# Nanobody design against a *Bordetella holmesii* GNAT-family toxin

Target, the GNAT-family toxin component of a toxin-antitoxin system from *Bordetella holmesii*: MSTTQTWRIRALSASDLDTHLTALADVLQACVAGGASVNFLLPYSLQSATAFWRDKVRPGLQDGGVYLLAAWRGDTLEGTVQLDLDTPPNQPHRAEIRKLLVHPRARRQGLARALMLEVMVTCSP

Starting nanobody, with both chains numbered sequentially: QVQLQESGGGLVQAGGSLKLSCTASGLTISTSAVGWFRQIARKKREFVASIIGSDGTTNYLDSVKGRFIISRDDAKNTLYLQMNSLKPEDTAVYYCAADDDGLGTTNLELFDYWGQGTQVTVSS

Here is the predicted structure of the unmutated complex.
């Protein structure tokens, strides 16, 4: 028997984002709703979460300014991380980590660490 | 490039007051979610106060409610934390945080940008 958590992590294109839009929206909504100890009744809808991915993230995937990794356990999308590649012109290899999101059901299982390790592999030549 | 710079920390006696400032460049505080977090020694960074960018709603950690006041000055692109009735338990490094997508409320994972931190030390 195996006790190993297995995450399939890969980069998403703009068309991949379209395919997984509902699952991405679910992760974001769950993270907003499941915030810190004072957060219990947030009115952040799936429609708003969907609009964030479609309107704020998708354009960056299309023009190459954003690199998006997603993580699956089986067929369930459970985490994301973004690299913002829109850096100063004289420092094009500097990238910013944004929206490292782990669905609450997948927290404390090493997913955030797995996503960050994959980011480091991706950024290293 | 987004930068957040905190100032105003220092040493103060219990019962005293301090006002922290956080000046931003590369983002607009008035349309962002912005807040203050703190790291007490040997503990994880915890939420203190925030302003939700779209409607200006404020949130506070229960133990600071009534003592701390978060505010912003849009003309100066600056976030403030007025800390009154300080207690030794408030001793921490205080961090300014921002989310230019306006999603942040109280959980640190939604805030993508962070300052370097400013030390607040409250002596008995």
């Amino acid at each position: 028997m195996s006790t190993t958590q297995t995450w399939r992590i890969r980069a998403l294109s703009a068309s991949d984002l379209d395919t997984h839009l509902t699952a991405l929206a679910d992760v974001l909504q769950a993270c907003v709703a499941g915030g810190a100890s004072v957060n219990f009744l947030l009115p952040y809808s799936l429609q708003s979460a969907t609009a964030f991915w479609r309107d704020k993230v998708r354009p960056g995937l299309q023009d190459g300014g954003v690199y998006l990794l997603a993580a699956w356990r089986g067929d369930t999308l459970e985490g994301t991380v973004q690299l913002d590649l829109d850096t100063p012109p004289n420092q094009p290899h500097r990238a910013e980590i944004r929206k490292l999101l782990v669905h609450p059901r997948a927290r404390r299982q090493g997913l955030a660490r797995a996503l960050m390790l994959e980011v480091m592999v991706t950024c290293s030549p | 490039q987004v930068q957040l710079q905190e100032s105003g920390g220092g040493l103060v006696q219990a019962g005293g007051s301090l006002k922290l400032s956080c000046t931003a460049s590369g983002l607009t505080i008035s349309t962002s979610a912005v807040g203050w977090f703190r790291q007490i020694a040997r503990k994880k960074r915890e939420f203190v106060a925030s302003i939700i960018g779209s409607d200006g709603t404020t949130n506070y950690l229960d133990s600071v409610k009534g003592r701390f006041i978060i505010s912003r000055d849009d003309a100066k692109n600056t976030l403030y934390l007025q800390m009154n009735s300080l207690k030794p338990e408030d001793t921490a490094v205080y961090y300014c945080a921002a989310d230019d997508d306006g999603l942040g409320t109280t959980n640190l994972e939604l805030f993508d940008y962070w300052g370097q931190g400013t030390q607040v030390t409250v002596s008995s």

Nobody has measured binding here; every structure and every effect below comes from a structure prediction model.

## Threonine 57 to isoleucine, threonine 105 to isoleucine, glutamate 109 to glycine

Here is the call for threonine 57 to isoleucine, threonine 105 to isoleucine and glutamate 109 to glycine together: binding is predicted to go up. In the starting design, Thr57 in CDR2 and Thr105 in CDR3 have no steady contact with the target, while Glu109 in CDR3 forms a salt bridge with target Arg107. Afterwards Ile57 rests against target Asn39, Ile105 makes only marginal contact with Val32 and Val38, and Gly109 lies near Lys99, Leu100 and Leu101. The neighboring Leu110 also reaches Leu101. The added nonpolar contact may outweigh the lost salt bridge, but the three mutations are not separated. All three enter the working design.

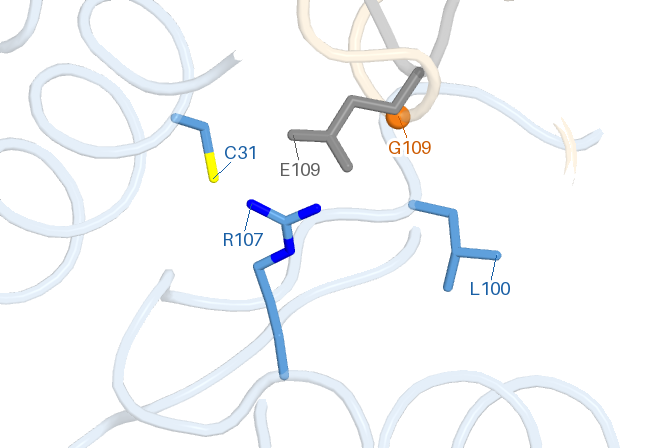
Glutamate 109 to glycine in CDR3, old side chain gray and new residue orange, with target Cys31, Leu100 and Arg107 in blue. Only one of the repeated predictions is pictured each time, with dashes for its possible hydrogen bonds; a bond that most other predictions lack is treated as absent in the text.

## Leucine 110 to valine, aspartate 112 to phenylalanine

Predicted effect on affinity, leucine 110 to valine with aspartate 112 to phenylalanine: strongly detrimental. Both residues sit in CDR3. Leu110 packs against target Cys31, Val32, Lys99 and Leu101. Asp112 forms salt bridges with Arg98 and Lys99, and its side chain hydrogen-bonds to the backbone of Lys99. The model finds no reliable placement for the double mutant, so its new contacts cannot be read. Phenylalanine has no charge to offer the two basic residues, a likely problem, though valine's smaller side chain could also contribute. The working design stays as it was.

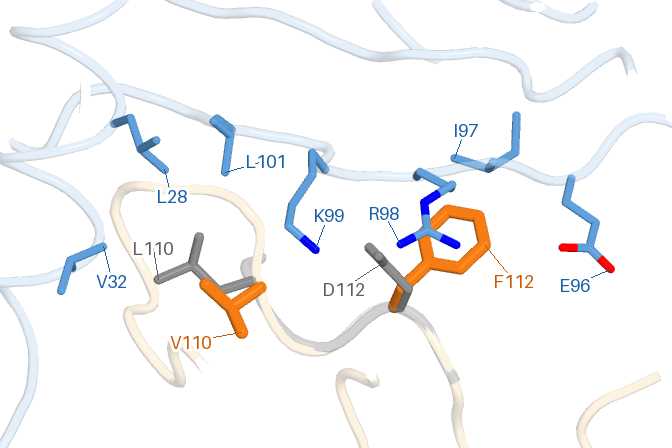
Leucine 110 to valine and aspartate 112 to phenylalanine, laid onto the earlier design's pose, near target residues including Val32, Arg98, Lys99 and Leu101.

## Isoleucine 105 to threonine, tyrosine 113 to phenylalanine

Change: isoleucine 105 to threonine and tyrosine 113 to phenylalanine, both in CDR3. Predicted effect on the binder's hold on the target: much tighter. Ile105 makes only marginal contact with target Val32 and Val38. Thr105 packs against both, and its side chain hydrogen-bonds to the backbone of Val32. At 113, tyrosine's hydrogen bond to Arg98 gives way to packing of phenylalanine on the same residue. Threonine plausibly suits its spot because it is small and offers both a methyl and a hydroxyl group, but the pair is tested together. Both mutations are carried forward, returning position 105 to its original residue.

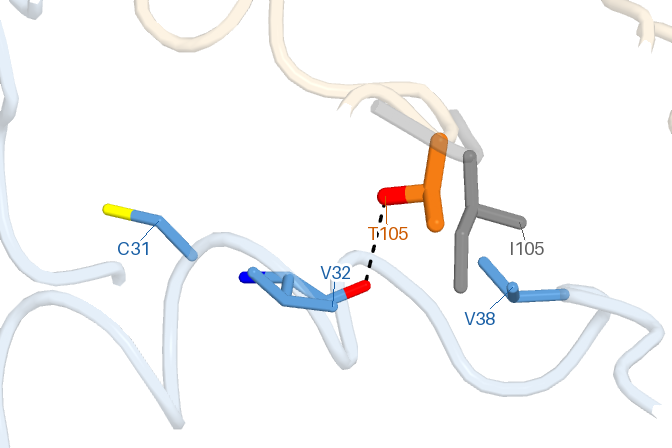
Isoleucine 105 to threonine in CDR3, with target Cys31, Val32 and Val38.

## Aspartate 112 to glycine

According to the prediction, the aspartate 112 to glycine variant binds the target far worse than the working design. Asp112 packs on target Arg98, forms salt bridges with Arg98 and Lys99, and hydrogen-bonds through its side chain to the Lys99 backbone. Glycine has no side chain to do any of this, and the model no longer settles on a dependable pose. This is a single mutation, so the predicted loss belongs to position 112. The variant is dropped.

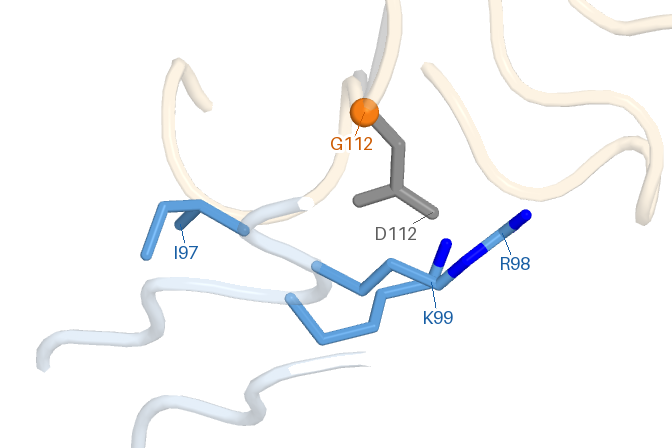
Aspartate 112 to glycine, laid onto the earlier design's pose, with target Ile97, Arg98 and Lys99.

## Isoleucine 57 to aspartate

With isoleucine 57 to aspartate, the binder likely ranks alongside the working design. Ile57 in CDR2 packs on target Asn39, Phe40 and Leu41; Asp57 keeps only Leu41. Two neighbors also lose contacts with Asn39: the backbone hydrogen bond from Thr58 and the packing of Asn59. The contacts alone would suggest a penalty, yet almost none is predicted. This edge of the interface may simply contribute little. Isoleucine stays.

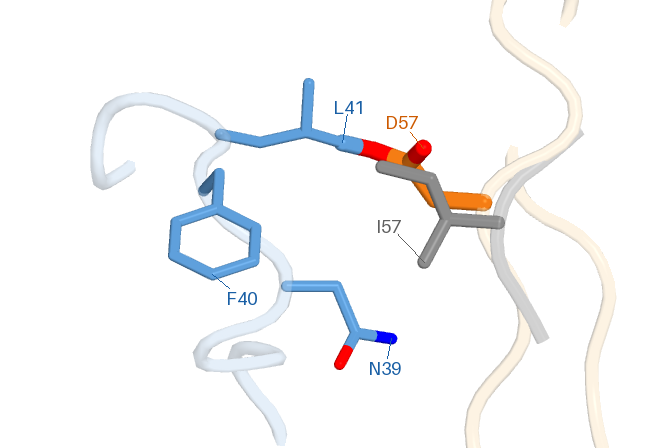
Isoleucine 57 to aspartate in CDR2, with target Asn39, Phe40 and Leu41.

## Leucine 103 to tyrosine, asparagine 107 to isoleucine, glycine 109 to aspartate

Here is the call for leucine 103 to tyrosine, asparagine 107 to isoleucine and glycine 109 to aspartate: binding is predicted to fall sharply. All three residues are in CDR3. Leu103 packs among target Leu28, Tyr44 and Phe52, Asn107 packs on Cys31, and Gly109 shares a backbone-to-backbone hydrogen bond with Leu100. The variant has no trustworthy pose. Tyrosine is bulkier and more polar than leucine, which may not suit that nonpolar contact, but any of the three could be responsible. None is kept.

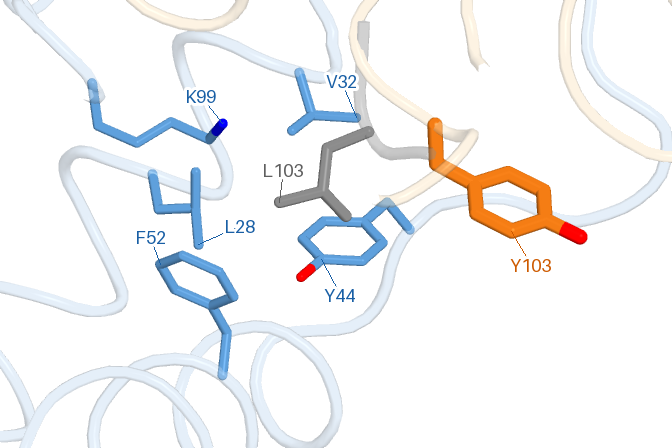
Leucine 103 to tyrosine, laid onto the earlier design's pose, with target Leu28, Val32, Tyr44, Phe52 and Lys99.

## Isoleucine 29 to phenylalanine, isoleucine 57 to threonine, phenylalanine 113 to tyrosine

Predicted effect on affinity, isoleucine 29 to phenylalanine, isoleucine 57 to threonine and phenylalanine 113 to tyrosine: essentially none. Position 29 in CDR1 has no steady target contact before or after. Thr57 keeps packing on target Asn39 but gives up Phe40 and Leu41, while Ile52 picks up Phe40 and the Asp55 side chain hydrogen-bonds to the Leu41 backbone. Tyr113 trades packing on Arg98 for a hydrogen bond to it. These gains and losses may roughly cancel. The working design is unchanged.

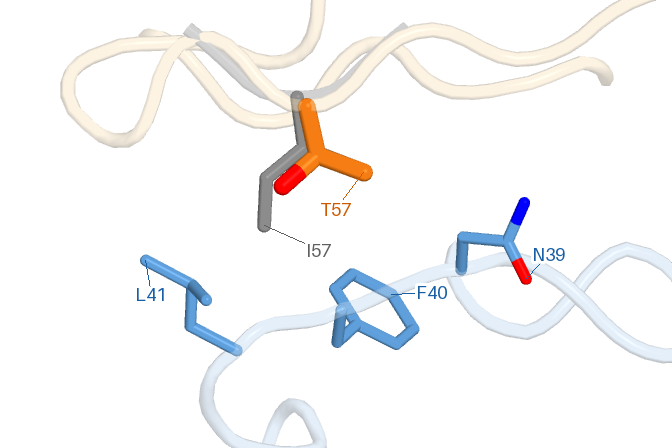
Isoleucine 57 to threonine in CDR2, with target Asn39, Phe40 and Leu41.

## Asparagine 107 to tyrosine

Change: asparagine 107 to tyrosine. Predicted effect on the binder's hold on the target: tighter. Asn107, in CDR3, packs only on target Cys31. Tyr107 keeps that contact, adds packing on Leu101 and Arg107, and hydrogen-bonds through its side chain to the backbone of Val102. The larger aromatic side chain, with its hydroxyl group, probably accounts for the broader contact. This single mutation joins the working design.

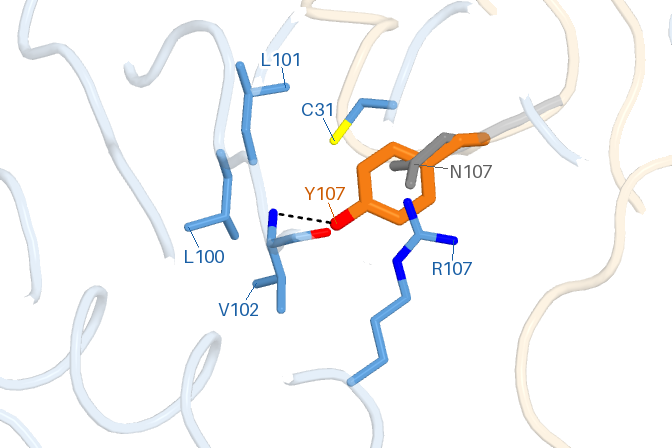
Asparagine 107 to tyrosine in CDR3, with target Cys31, Leu100, Leu101, Val102 and Arg107.

## Leucine 103 to isoleucine, threonine 105 to isoleucine

According to the prediction, the variant with leucine 103 to isoleucine and threonine 105 to isoleucine binds the target far worse than the working design. Leu103 packs on target Leu28, Tyr44 and Phe52; Thr105 packs on Val32 and Val38 and hydrogen-bonds to the Val32 backbone. Isoleucine at 105 cannot make that side-chain hydrogen bond, and at 103 it changes the side chain's shape but not its nonpolar character. No convincing pose emerges, and the two effects cannot be separated. Both mutations are rejected.

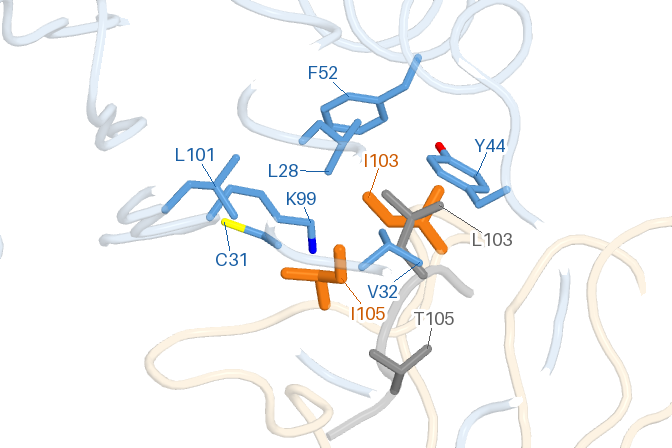
Leucine 103 to isoleucine and threonine 105 to isoleucine, near target residues including Leu28, Val32, Tyr44 and Phe52.

## Tyrosine 107 to threonine, leucine 110 to valine

With tyrosine 107 to threonine and leucine 110 to valine, the binder likely ranks far below the working design. Tyr107 contacts target Cys31, Leu101, Arg107 and the Val102 backbone. Leu110 packs on Cys31, Val32 and Leu101, and its backbone hydrogen-bonds to Lys99. Both replacements are smaller, so lost packing is a reasonable suspicion, but the model gives no firm pose and the mutations come as a pair. Neither is adopted.

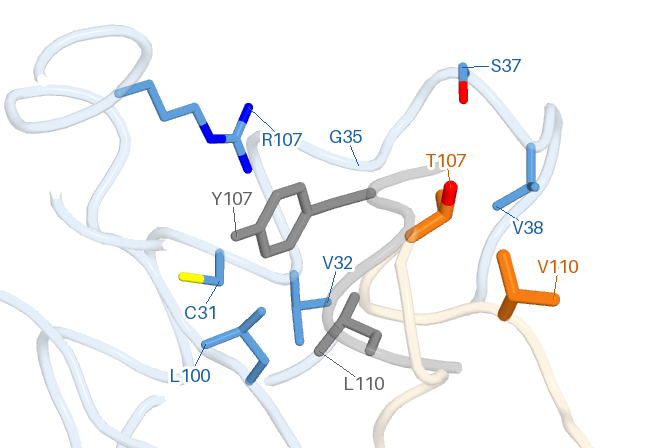
Tyrosine 107 to threonine and leucine 110 to valine, near target residues including Cys31, Val32, Val38, Leu100 and Arg107.

## Aspartate 112 to phenylalanine

Here is the call for aspartate 112 to phenylalanine on its own: binding is predicted to drop severely. The residue replaced still bridges target Arg98 and Lys99 and hydrogen-bonds to the Lys99 backbone. Phenylalanine brings bulk and an aromatic ring but no negative charge, which likely matters beside two basic residues. Again the model offers no dependable pose. Asp112 remains.

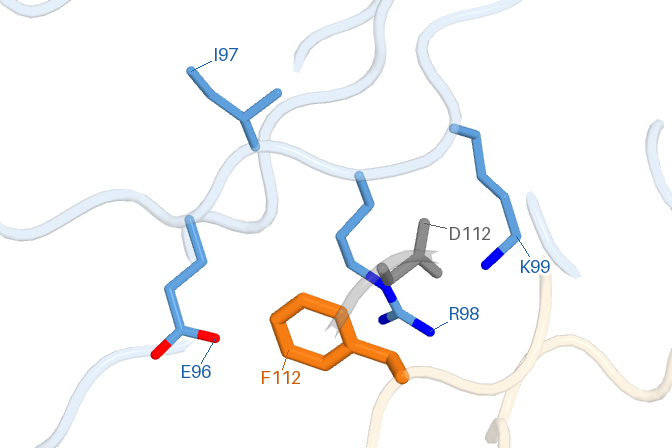
Aspartate 112 to phenylalanine in CDR3, with target Glu96, Ile97, Arg98 and Lys99.

## Tyrosine 107 to glycine

Predicted effect on affinity, tyrosine 107 to glycine: severely detrimental. Tyr107's packing on target Cys31, Leu101 and Arg107 disappears, as does its hydrogen bond to the Val102 backbone; Gly107 has no steady target contact. Removing the whole side chain is the probable cause, since nothing else is mutated. Tyrosine is retained.

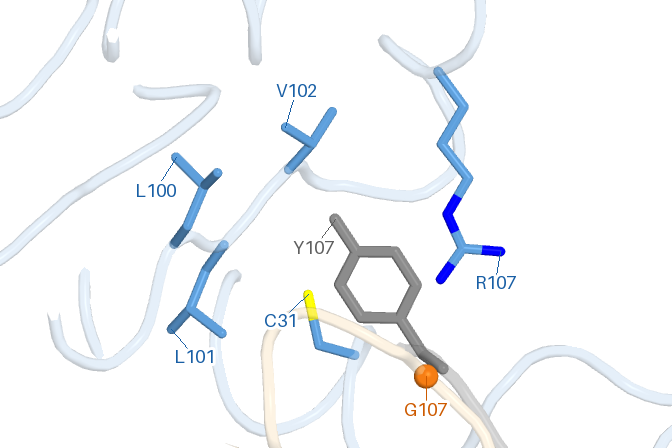
Tyrosine 107 to glycine in CDR3, with target Cys31, Leu100, Leu101, Val102 and Arg107.

## Aspartate 55 to asparagine, isoleucine 57 to proline

Change: aspartate 55 to asparagine and isoleucine 57 to proline, both in CDR2. Predicted effect on the binder's hold on the target: neither tighter nor looser. Asp55 has only a marginal contact with target Leu41, and Asn55 has no steady one. Pro57 keeps Leu41 but loses Asn39 and Phe40. The small predicted effect suggests that these contacts carry little weight. The working design stands.

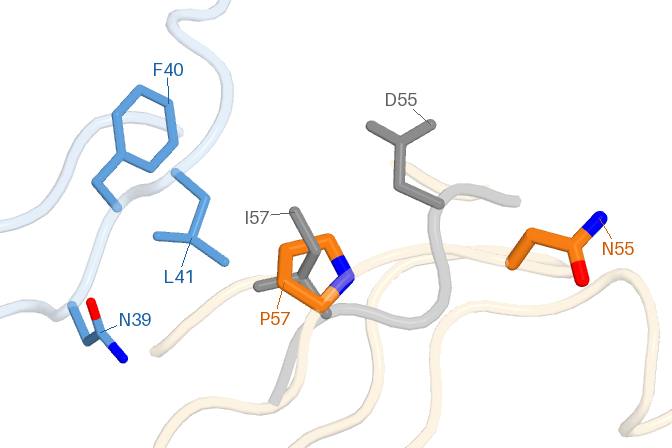
Aspartate 55 to asparagine and isoleucine 57 to proline in CDR2, with target Asn39, Phe40 and Leu41.

## Aspartate 101 to glutamate, glycine 109 to glutamate

According to the prediction, the variant with aspartate 101 to glutamate and glycine 109 to glutamate binds far worse than the working design. Asp101 in CDR3 packs on target Phe52 and Lys99 and forms salt bridges with Lys56 and Lys99. Gly109 shares a backbone hydrogen bond with Leu100. Glutamate preserves the charge at 101 but is longer, so fit may be the difficulty there; the change at 109 could equally be to blame. The pose is unreliable, and neither mutation is kept.

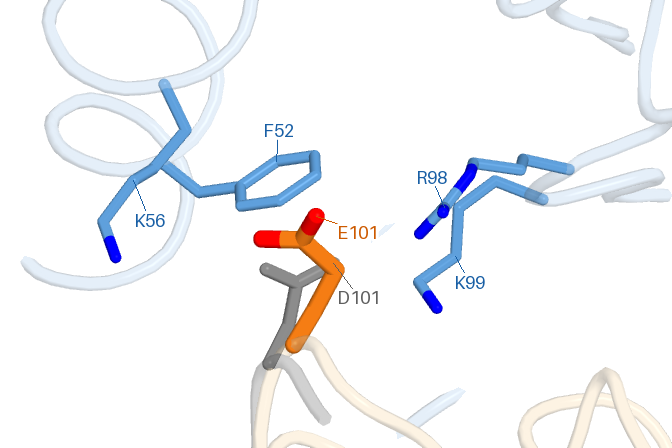
Aspartate 101 to glutamate in CDR3, with target Phe52, Lys56, Arg98 and Lys99.

## Tyrosine 107 to valine, aspartate 112 to serine

With tyrosine 107 to valine and aspartate 112 to serine, the binder likely ranks far below the working design. Valine lacks tyrosine's ring and hydroxyl group, which reach target Cys31, Leu101, Arg107 and the Val102 backbone. Serine is polar but uncharged, so it cannot replace the salt bridges to Arg98 and Lys99. Either loss might suffice, but the model gives no clear pose to divide the blame. Both mutations are set aside.

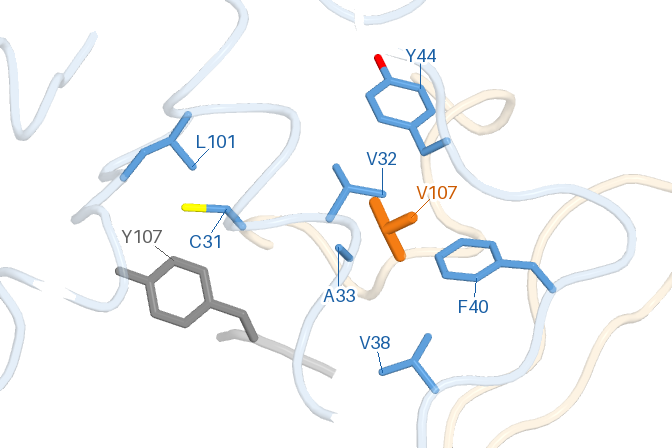
Tyrosine 107 to valine, laid onto the earlier design's pose, near target residues including Cys31, Val32, Val38 and Leu101.

## The best design

The best design overall is the one reached with asparagine 107 to tyrosine. It differs from the start by Ile57, Tyr107, Gly109 and Phe113, and it is predicted to bind far better than the start.

Final nanobody: QVQLQESGGGLVQAGGSLKLSCTASGLTISTSAVGWFRQIARKKREFVASIIGSDGITNYLDSVKGRFIISRDDAKNTLYLQMNSLKPEDTAVYYCAADDDGLGTTYLGLFDFWGQGTQVTVSS

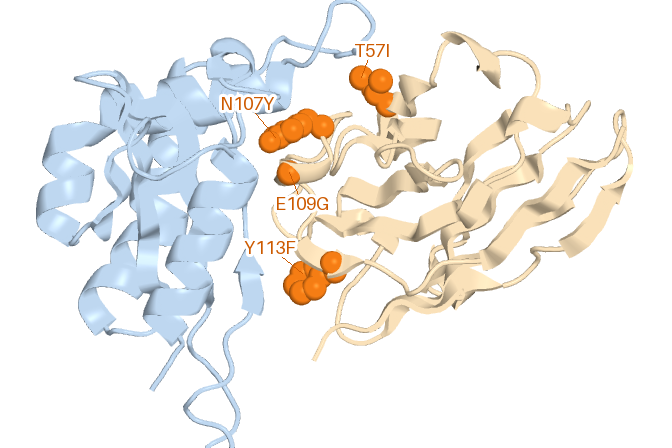
The whole final complex, target pale blue and binder pale orange, with the side chains that differ from the start shown as orange spheres.

## What this target wants from a binder

The predictions favor a CDR3-centered interface with acidic side chains facing the target's basic patch. Asp112 is the clearest case: glycine and phenylalanine each fail there alone, and serine fails alongside another mutation. Keep a negative charge opposite Arg98 and Lys99. Asp101 also meets Lys56 and Lys99, but its replacement by glutamate is tested only with a second mutation. Asp99 and Asp100 form salt bridges too, though neither is varied.

Position 107 favors a large aromatic side chain with a hydroxyl group. Tyrosine improves on asparagine, and glycine alone is far worse; threonine and valine fail only in combinations. Threonine looks well suited to 105, where it meets Val32 and Val38, although every comparison there includes another mutation.

Leucine is the sensible default at 103 and 110, against the target's largely nonpolar surface, but no replacement at either position is tested alone. Glycine at 109 is also a cautious choice: acids there appear in failed combinations, yet the starting design carries glutamate.

CDR2 position 57 is forgiving, since aspartate alone changes little, and threonine and proline do no evident harm in combinations. Phenylalanine and tyrosine both look workable at 113. The main things to avoid are losing the charge at 112 and stripping the side chain from 107.